A binder for this site on the UPF0033 domain-containing protein from Sphingomonadaceae faced two kinds of chemistry at once. The largely helical surface mixed tryptophan, proline and leucine, which tend to shelter from water, with arginines, whose charges are costly to bury without a partner. A series of mutants of an 81-residue helical minibinder was ranked against it, each compared with the best design so far, the incumbent. All structures were computer models, and all effects on binding were predicted from them rather than measured.

Target sequence: MSGSPLLVDARGMRCPWPVLRVARAARQAGAGVTIHVVADDPAAPGELARLVAANGWSISPADTAIGRGSAITVPPRD

Starting binder sequence: SPRIFRAVMDEAGRIITSLIKANLESAEEVIRGKRQVLKLMRDNLDMGSPAAQELLEDVEDGFDLAMDLFRIARAAKAAND

The predicted pose of the binder on its target:
Amino acid sequence: MSGSPLLVDARGMRCPWPVLRVARAARQAGAGVTIHVVADDPAAPGELARLVAANGWSISPADTAIGRGSAITVPPRD
Amino acid sequence: SPRIFRAVMDEAGRIITSLIKANLESAEEVIRGKRQVLKLMRDNLDMGSPAAQELLEDVEDGFDLAMDLFRIARAAKAAND
């Protein structure tokens, strides 16, 4: 059970690479995880939103350990 | 060369992104896209290099994700029909 979010540092990466690192983190950590991602490609927010929508996850702005980014929540398994 | 590596990475990324975004009718598009990217890498990169092997791992993950998203979308559509 994660008490703290998993950090995906995707600075300097162009899409889709930030999205792929988030998807990998979610797959490996499983339901109930919160992932913090920081990316600087302007296309990353839209691609992350697409991933989130496809999987039924949520995304919101967040302050992360390495700067301003996003928090993605993988809900608990039903 | 660094420029060629970056161009290959960018093209692979564009192909993967297009598959993730698309409403695919079949898995065949993912399979063809993967073959296209692997050929692009083999034709232009030193596949023995650590950088190319790292890109290969990321590319494999990209096509696995594209396939997973296709399957999720197809299952969700079937459940709603």

## Mutant 1: Gly13 to Phe

Phenylalanine in place of Gly13, in the binder's first helix, was predicted to diminish binding. The glycine had grazed target Pro16 and Trp17, whereas the mutant could not be placed reliably on the target. A ring probably needed more room than this close approach allowed.

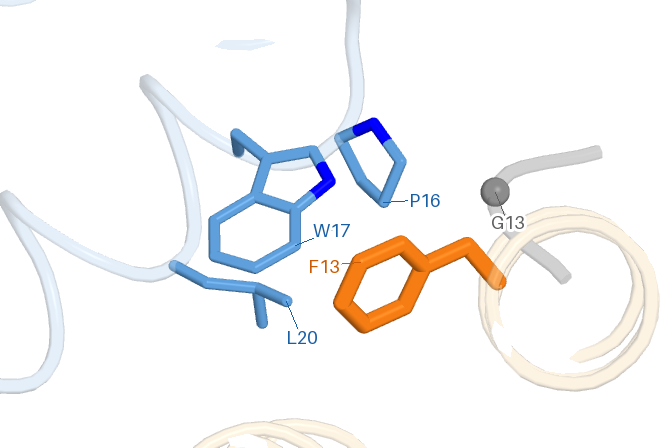
Phenylalanine (orange) in place of Gly13 (gray), with target Pro16, Trp17 and Leu20 in blue. These views use one predicted model apiece and draw its polar contacts as dashes; the text counts only contacts that most of the models share.

## Mutant 2: Val59 to Arg

Arginine in place of Val59, in the third helix, gave a poorer predicted binder. Valine had sat at the edge of target Trp17, and with arginine no dependable pose emerged. A long, charged side chain may have been hard to accommodate beside that ring.

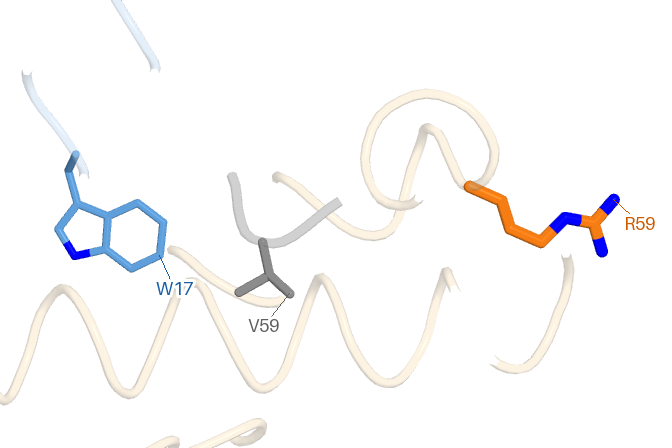
Arginine in place of Val59, laid onto the earlier pose beside target Trp17.

## Mutant 3: Ile16 to Lys

With lysine in place of Ile16, in the first helix, the modelled interface deteriorated. Isoleucine had nestled against target Pro16 and Trp17, but the mutant's position was uncertain. The likely cost was putting a charge on a nonpolar patch.

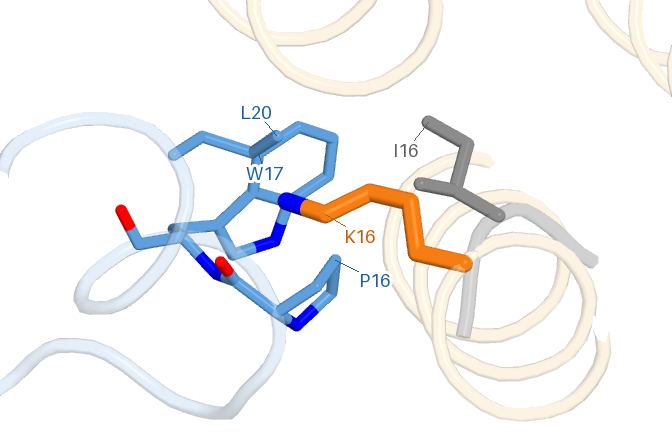
Lysine in place of Ile16, laid onto the earlier pose near target Pro16, Trp17 and Leu20.

## Mutant 4: Asp10 to Asn

Asparagine in place of Asp10, in the first helix, was superior by the score and was carried forward. A salt bridge to target Arg14 gave way to packing against the same residue. Binder Ala12 gained contact with target Trp17, while binder Lys21 stopped packing against target Arg50. The neutral amide may have let the helix settle differently.

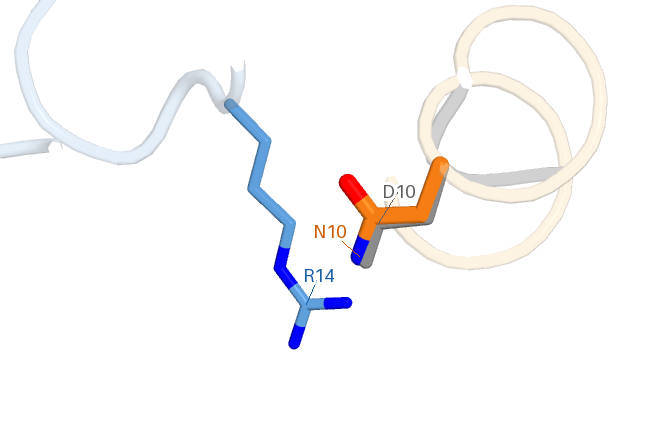
Asparagine in place of Asp10 near target Arg14, with the old binder laid onto the new pose.

## Mutant 5: Arg6 to Lys

Lysine in place of Arg6, early in the first helix, left predicted binding about the same and was not kept. Arginine had lacked a steady partner, and lysine only brushed target Gly12, as might be expected of a peripheral position.

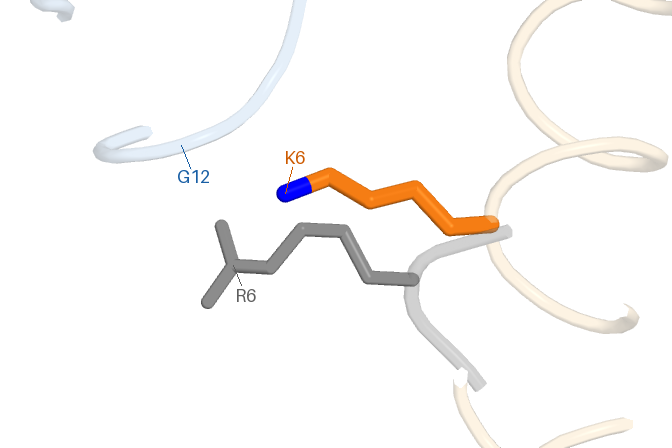
Lysine in place of Arg6, near target Gly12.

## Mutant 6: Met9 to Lys

Lysine in place of Met9, in the first helix, was predicted to boost binding, and this mutant became the incumbent. Both residues lay against target Trp17, although a backbone hydrogen bond to it disappeared. Binder Ile72 gained packing with target Ala54, while binder Asn10 and Ala12 lost theirs. Lysine can offer an aromatic ring both a hydrocarbon stem and a positive charge, which may explain the advantage.

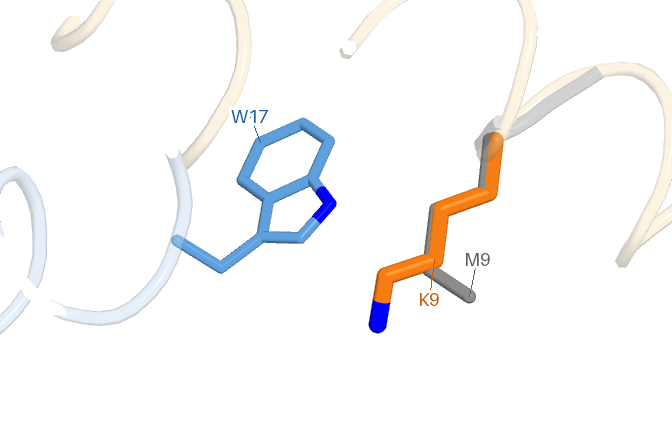
Lysine in place of Met9 beside target Trp17, with the old binder laid onto the new pose.

## Mutant 7: Lys9 to Ile, Gly62 to Leu

Isoleucine in place of Lys9, together with leucine in place of Gly62 in the third helix, made a far poorer predicted binder. Lysine had rested on target Trp17 and glycine had skimmed target Leu20, but the double mutant found no convincing pose. Either the lost lysine or crowding by leucine could have been responsible.

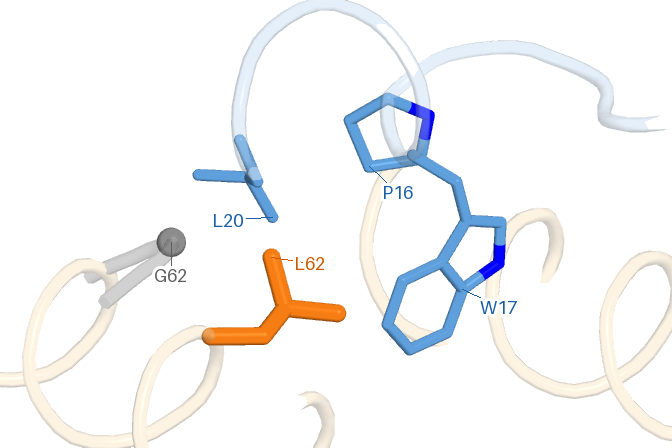
Leucine in place of Gly62, with target Pro16, Trp17 and Leu20.

## Mutant 8: Lys9 to Ser

Serine in place of Lys9 was inferior by the score. Packing against target Trp17 dwindled to a glancing touch, and binder Ile72 lost its packing with target Ala54. Serine was presumably too short to cover the ring.

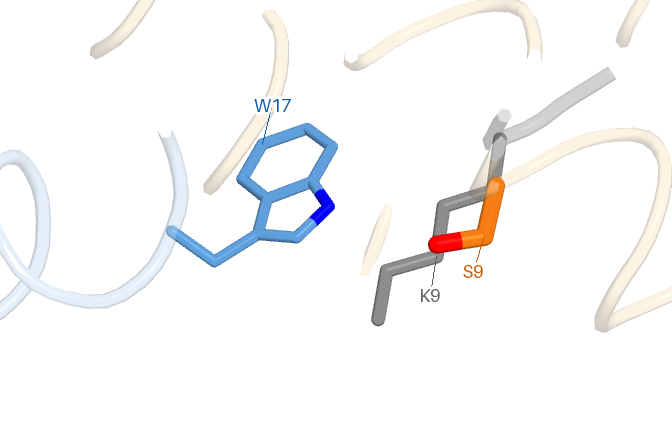
Serine in place of Lys9, beside target Trp17.

## Mutant 9: Asp58 to Glu

With glutamate in place of Asp58, in the third helix, the score was essentially unchanged, so aspartate stayed. Both acids leaned on target Trp17 and paired with target Arg21. The salt bridge to target Arg24 passed from this position to binder Glu57, perhaps an even exchange.

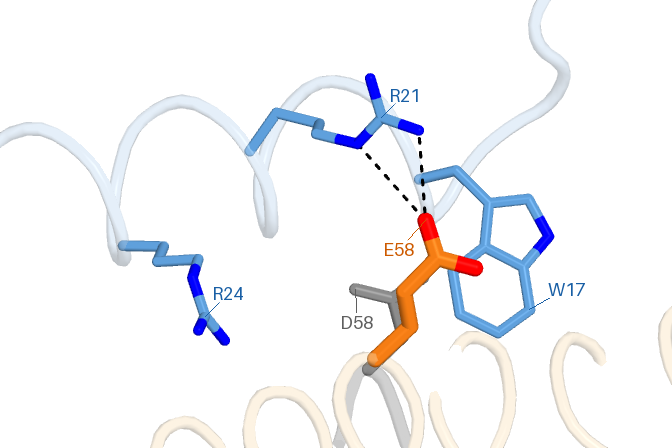
Glutamate in place of Asp58, among target Trp17, Arg21 and Arg24.

## Mutant 10: Glu54 to Asp

Aspartate in place of Glu54, in the third helix, was predicted to diminish binding. Glutamate had just reached target Arg21, while aspartate made no consistent contact. In this incumbent, the shorter acid apparently left its charge too far from a partner.

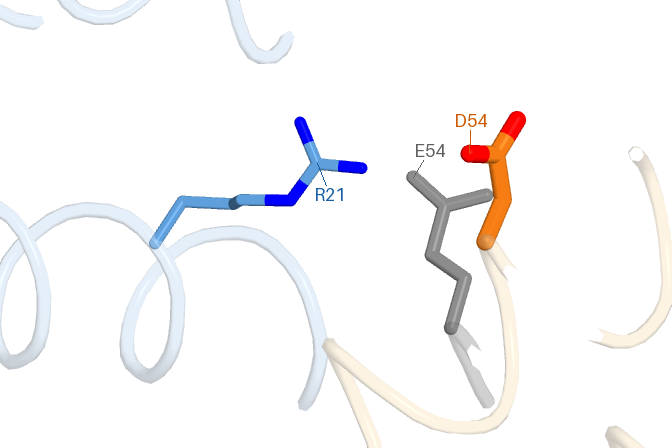
Aspartate in place of Glu54, near target Arg21.

## Mutant 11: Lys9 to Phe

Phenylalanine in place of Lys9 made the modelled interface deteriorate sharply. Lysine had lain along target Trp17, but this mutant yielded no trustworthy arrangement. Although aromatic rings often pack well together, this spot seemed to suit a flexible chain better than a rigid, bulky one.

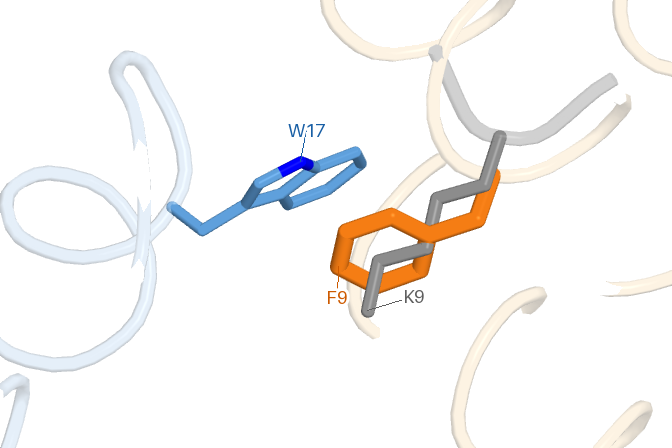
Phenylalanine in place of Lys9, beside target Trp17.

## Mutant 12: Asp68 to Leu

With leucine in place of Asp68, in the third helix, the modelled interface improved, and the replacement was retained. Aspartate had made no lasting contact, whereas leucine packed against target Ala54, plausibly a better match for a methyl group. Binder Ile16 took over from binder Leu65 against target Leu20, and binder Glu54 and Glu57 displaced binder Asp61 as salt-bridge partners of target Arg24.

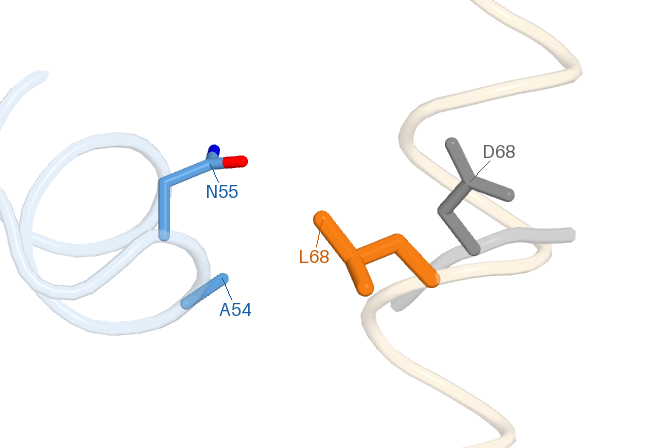
Leucine in place of Asp68, near target Ala54 and Asn55.

## Mutant 13: Glu57 to Asp

Aspartate in place of Glu57, in the third helix, produced a poorer predicted binder. Glutamate had packed and formed a salt bridge with target Arg24 while hydrogen bonding to target Gln28. Aspartate merely grazed the arginine, suggesting that the extra methylene supplied necessary reach.

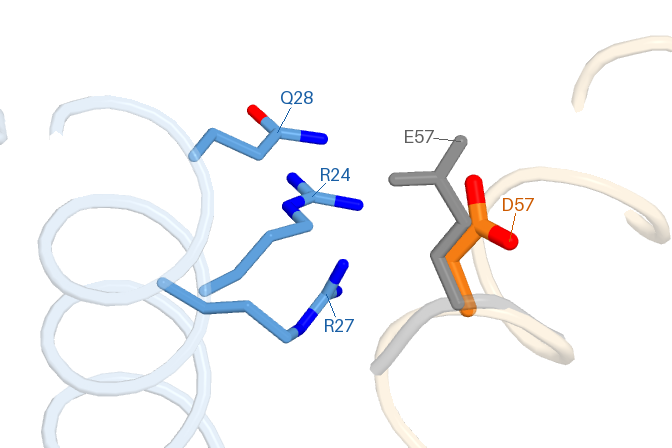
Aspartate in place of Glu57, with target Arg24, Arg27 and Gln28.

## Mutant 14: Gly62 to Val

Valine in place of Gly62 was far inferior by the score. Glycine's light contact with target Leu20 gave way to a complex that could not be modelled with confidence. There was probably no room for a branched side chain, which would also fit the result with leucine in mutant 7.

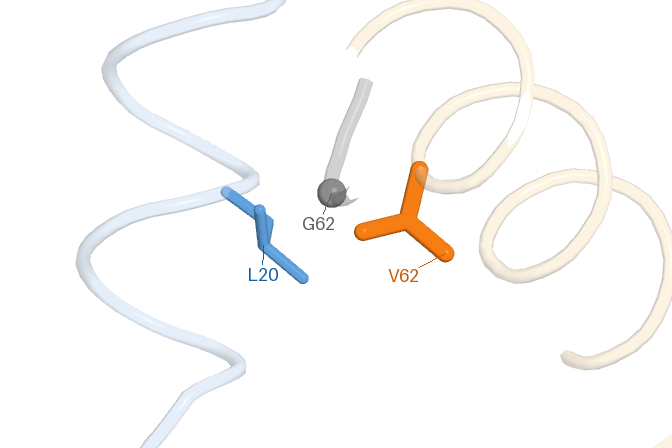
Valine in place of Gly62, beside target Leu20.

## Mutant 15: Lys21 to Gln, Asp61 to His

Glutamine in place of Lys21 (first helix) and histidine in place of Asp61 (third helix) were together predicted to diminish binding. Glutamine, like lysine, only skirted target Glu47 and Arg50. Histidine kept aspartate's packing with target Arg24 and added packing with target Ala23 and Arg27, but the salt bridge to Arg27 vanished. That loss may have mattered, though neither replacement was tested alone.

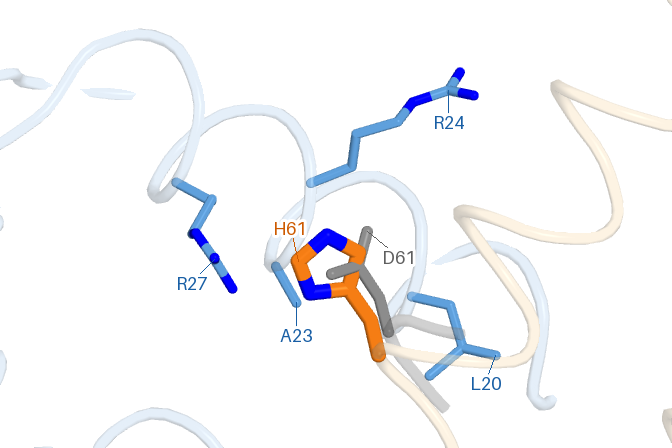
Histidine in place of Asp61, among target Leu20, Ala23, Arg24 and Arg27.

## Mutant 16: Ile20 to Met, Leu69 to Tyr

Methionine in place of Ile20 (first helix) and tyrosine in place of Leu69 (third helix) gave a better predicted binder, and both were kept. Methionine preserved a backbone hydrogen bond to target Arg50. Where leucine had scarcely met target Arg50 and Ala54, tyrosine packed against both and hydrogen bonded to the backbone of target Leu51. Binder Ile16 lost its packing with target Pro16. Tyrosine's ring and hydroxyl offered a plausible explanation, but the gain belonged to the pair.

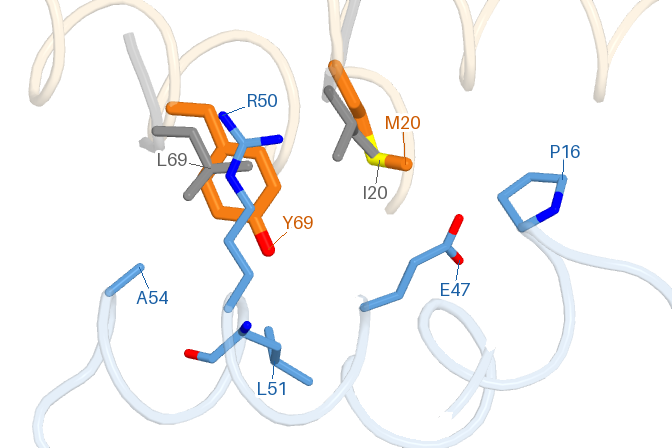
Tyrosine in place of Leu69 and methionine in place of Ile20, with target Pro16, Glu47, Arg50, Leu51 and Ala54.

## Mutant 17: Glu54 to Asp

Aspartate in place of Glu54, made in the current incumbent, was predicted to boost binding and was adopted. Here both acids formed salt bridges with target Arg21 and Arg24, and aspartate added a backbone hydrogen bond to the latter. Binder Lys9 also no longer sat near the like charge of target Arg21. The same replacement had lost in mutant 10, so the intervening changes had probably brought these arginines within reach.

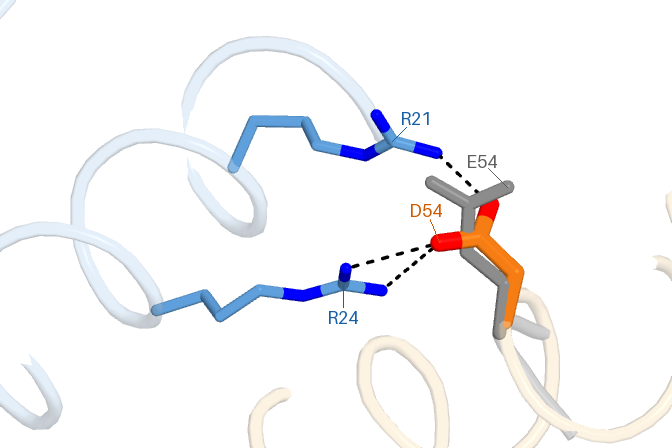
Aspartate in place of Glu54, with target Arg21 and Arg24.

## Mutant 18: Gly13 to Glu, Glu57 to Pro

With glutamate in place of Gly13 and proline in place of Glu57, the modelled interface deteriorated greatly. The new glutamate packed against target Arg14, Pro16 and Trp17, and Arg14 gained a salt bridge to it and a hydrogen bond to binder Asn10. Proline, however, gave up salt bridges to target Arg24 and Arg27 and a hydrogen bond to target Gln28. Binder Ile16 and Asp54 also lost contacts. Missing charge pairs, a helix distorted by proline or crowding at binder position 13 could each have contributed.

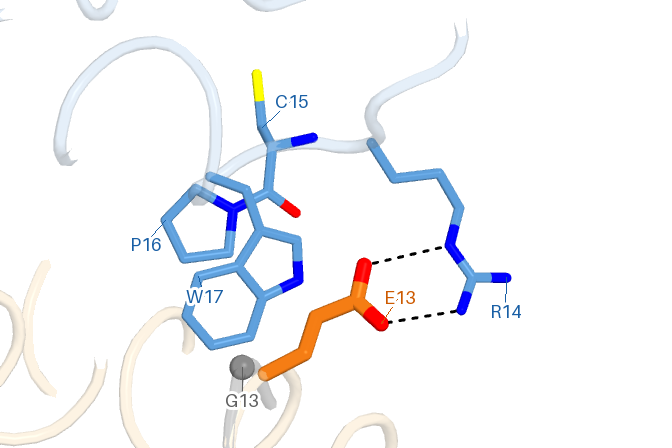
Glutamate in place of Gly13, with target Arg14, Cys15, Pro16 and Trp17.

## Mutant 19: Lys9 to Arg

Arginine in place of Lys9 scored about level with the incumbent, and lysine remained. Both packed against target Trp17, consistent with a preference for a long, flexible, positive side chain there.

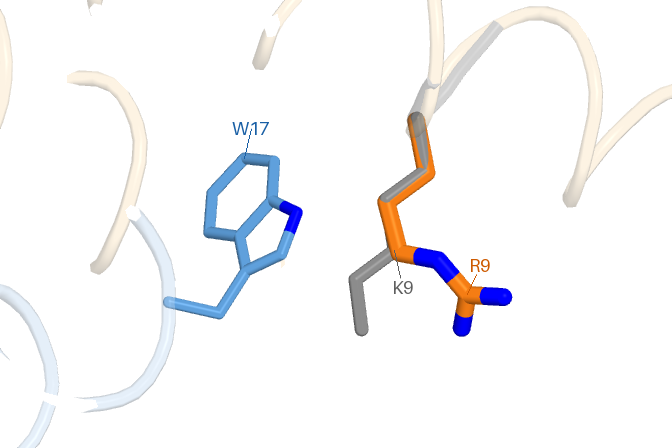
Arginine in place of Lys9, beside target Trp17.

## The resulting design

Mutant 17 was the best overall and a far better predicted binder than the start. It carried Lys9, Asn10, Met20, Asp54, Leu68 and Tyr69, and its interface was modelled with confidence.

Final binder sequence: SPRIFRAVKNEAGRIITSLMKANLESAEEVIRGKRQVLKLMRDNLDMGSPAAQDLLEDVEDGFDLAMLYFRIARAAKAAND

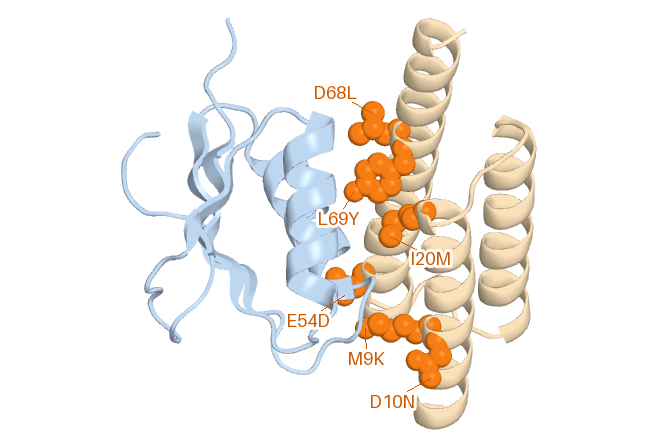
The final complex, with the target pale blue, the binder pale orange and side chains that differ from the start as orange spheres.

## What the predictions favored

Around target Trp17, the predictions favored a long, positive side chain at binder position 9, packed there along with binder Leu55 and Asp58. Nonpolar binder Ile16 covered target Leu20. Further along, binder Leu65 met target Leu51, and binder Ile72 met target Ala54, near which leucine was preferred to aspartate at binder position 68. Binder Met20 and Tyr69, favored as a pair, engaged the region around target Arg50.

Target Arg21, Arg24 and Arg27 were matched by acids at binder positions 54, 57, 58 and 61. Glutamate was preferred at 57, either acid served at 58, and the better length at 54 depended on the rest of the design.

The predictions argued against bulk at binder Gly13 and Gly62, positive charge at binder Ile16 and Val59, a very short or aromatic side chain at binder position 9, and, less certainly, removing the acids that faced the target's arginines.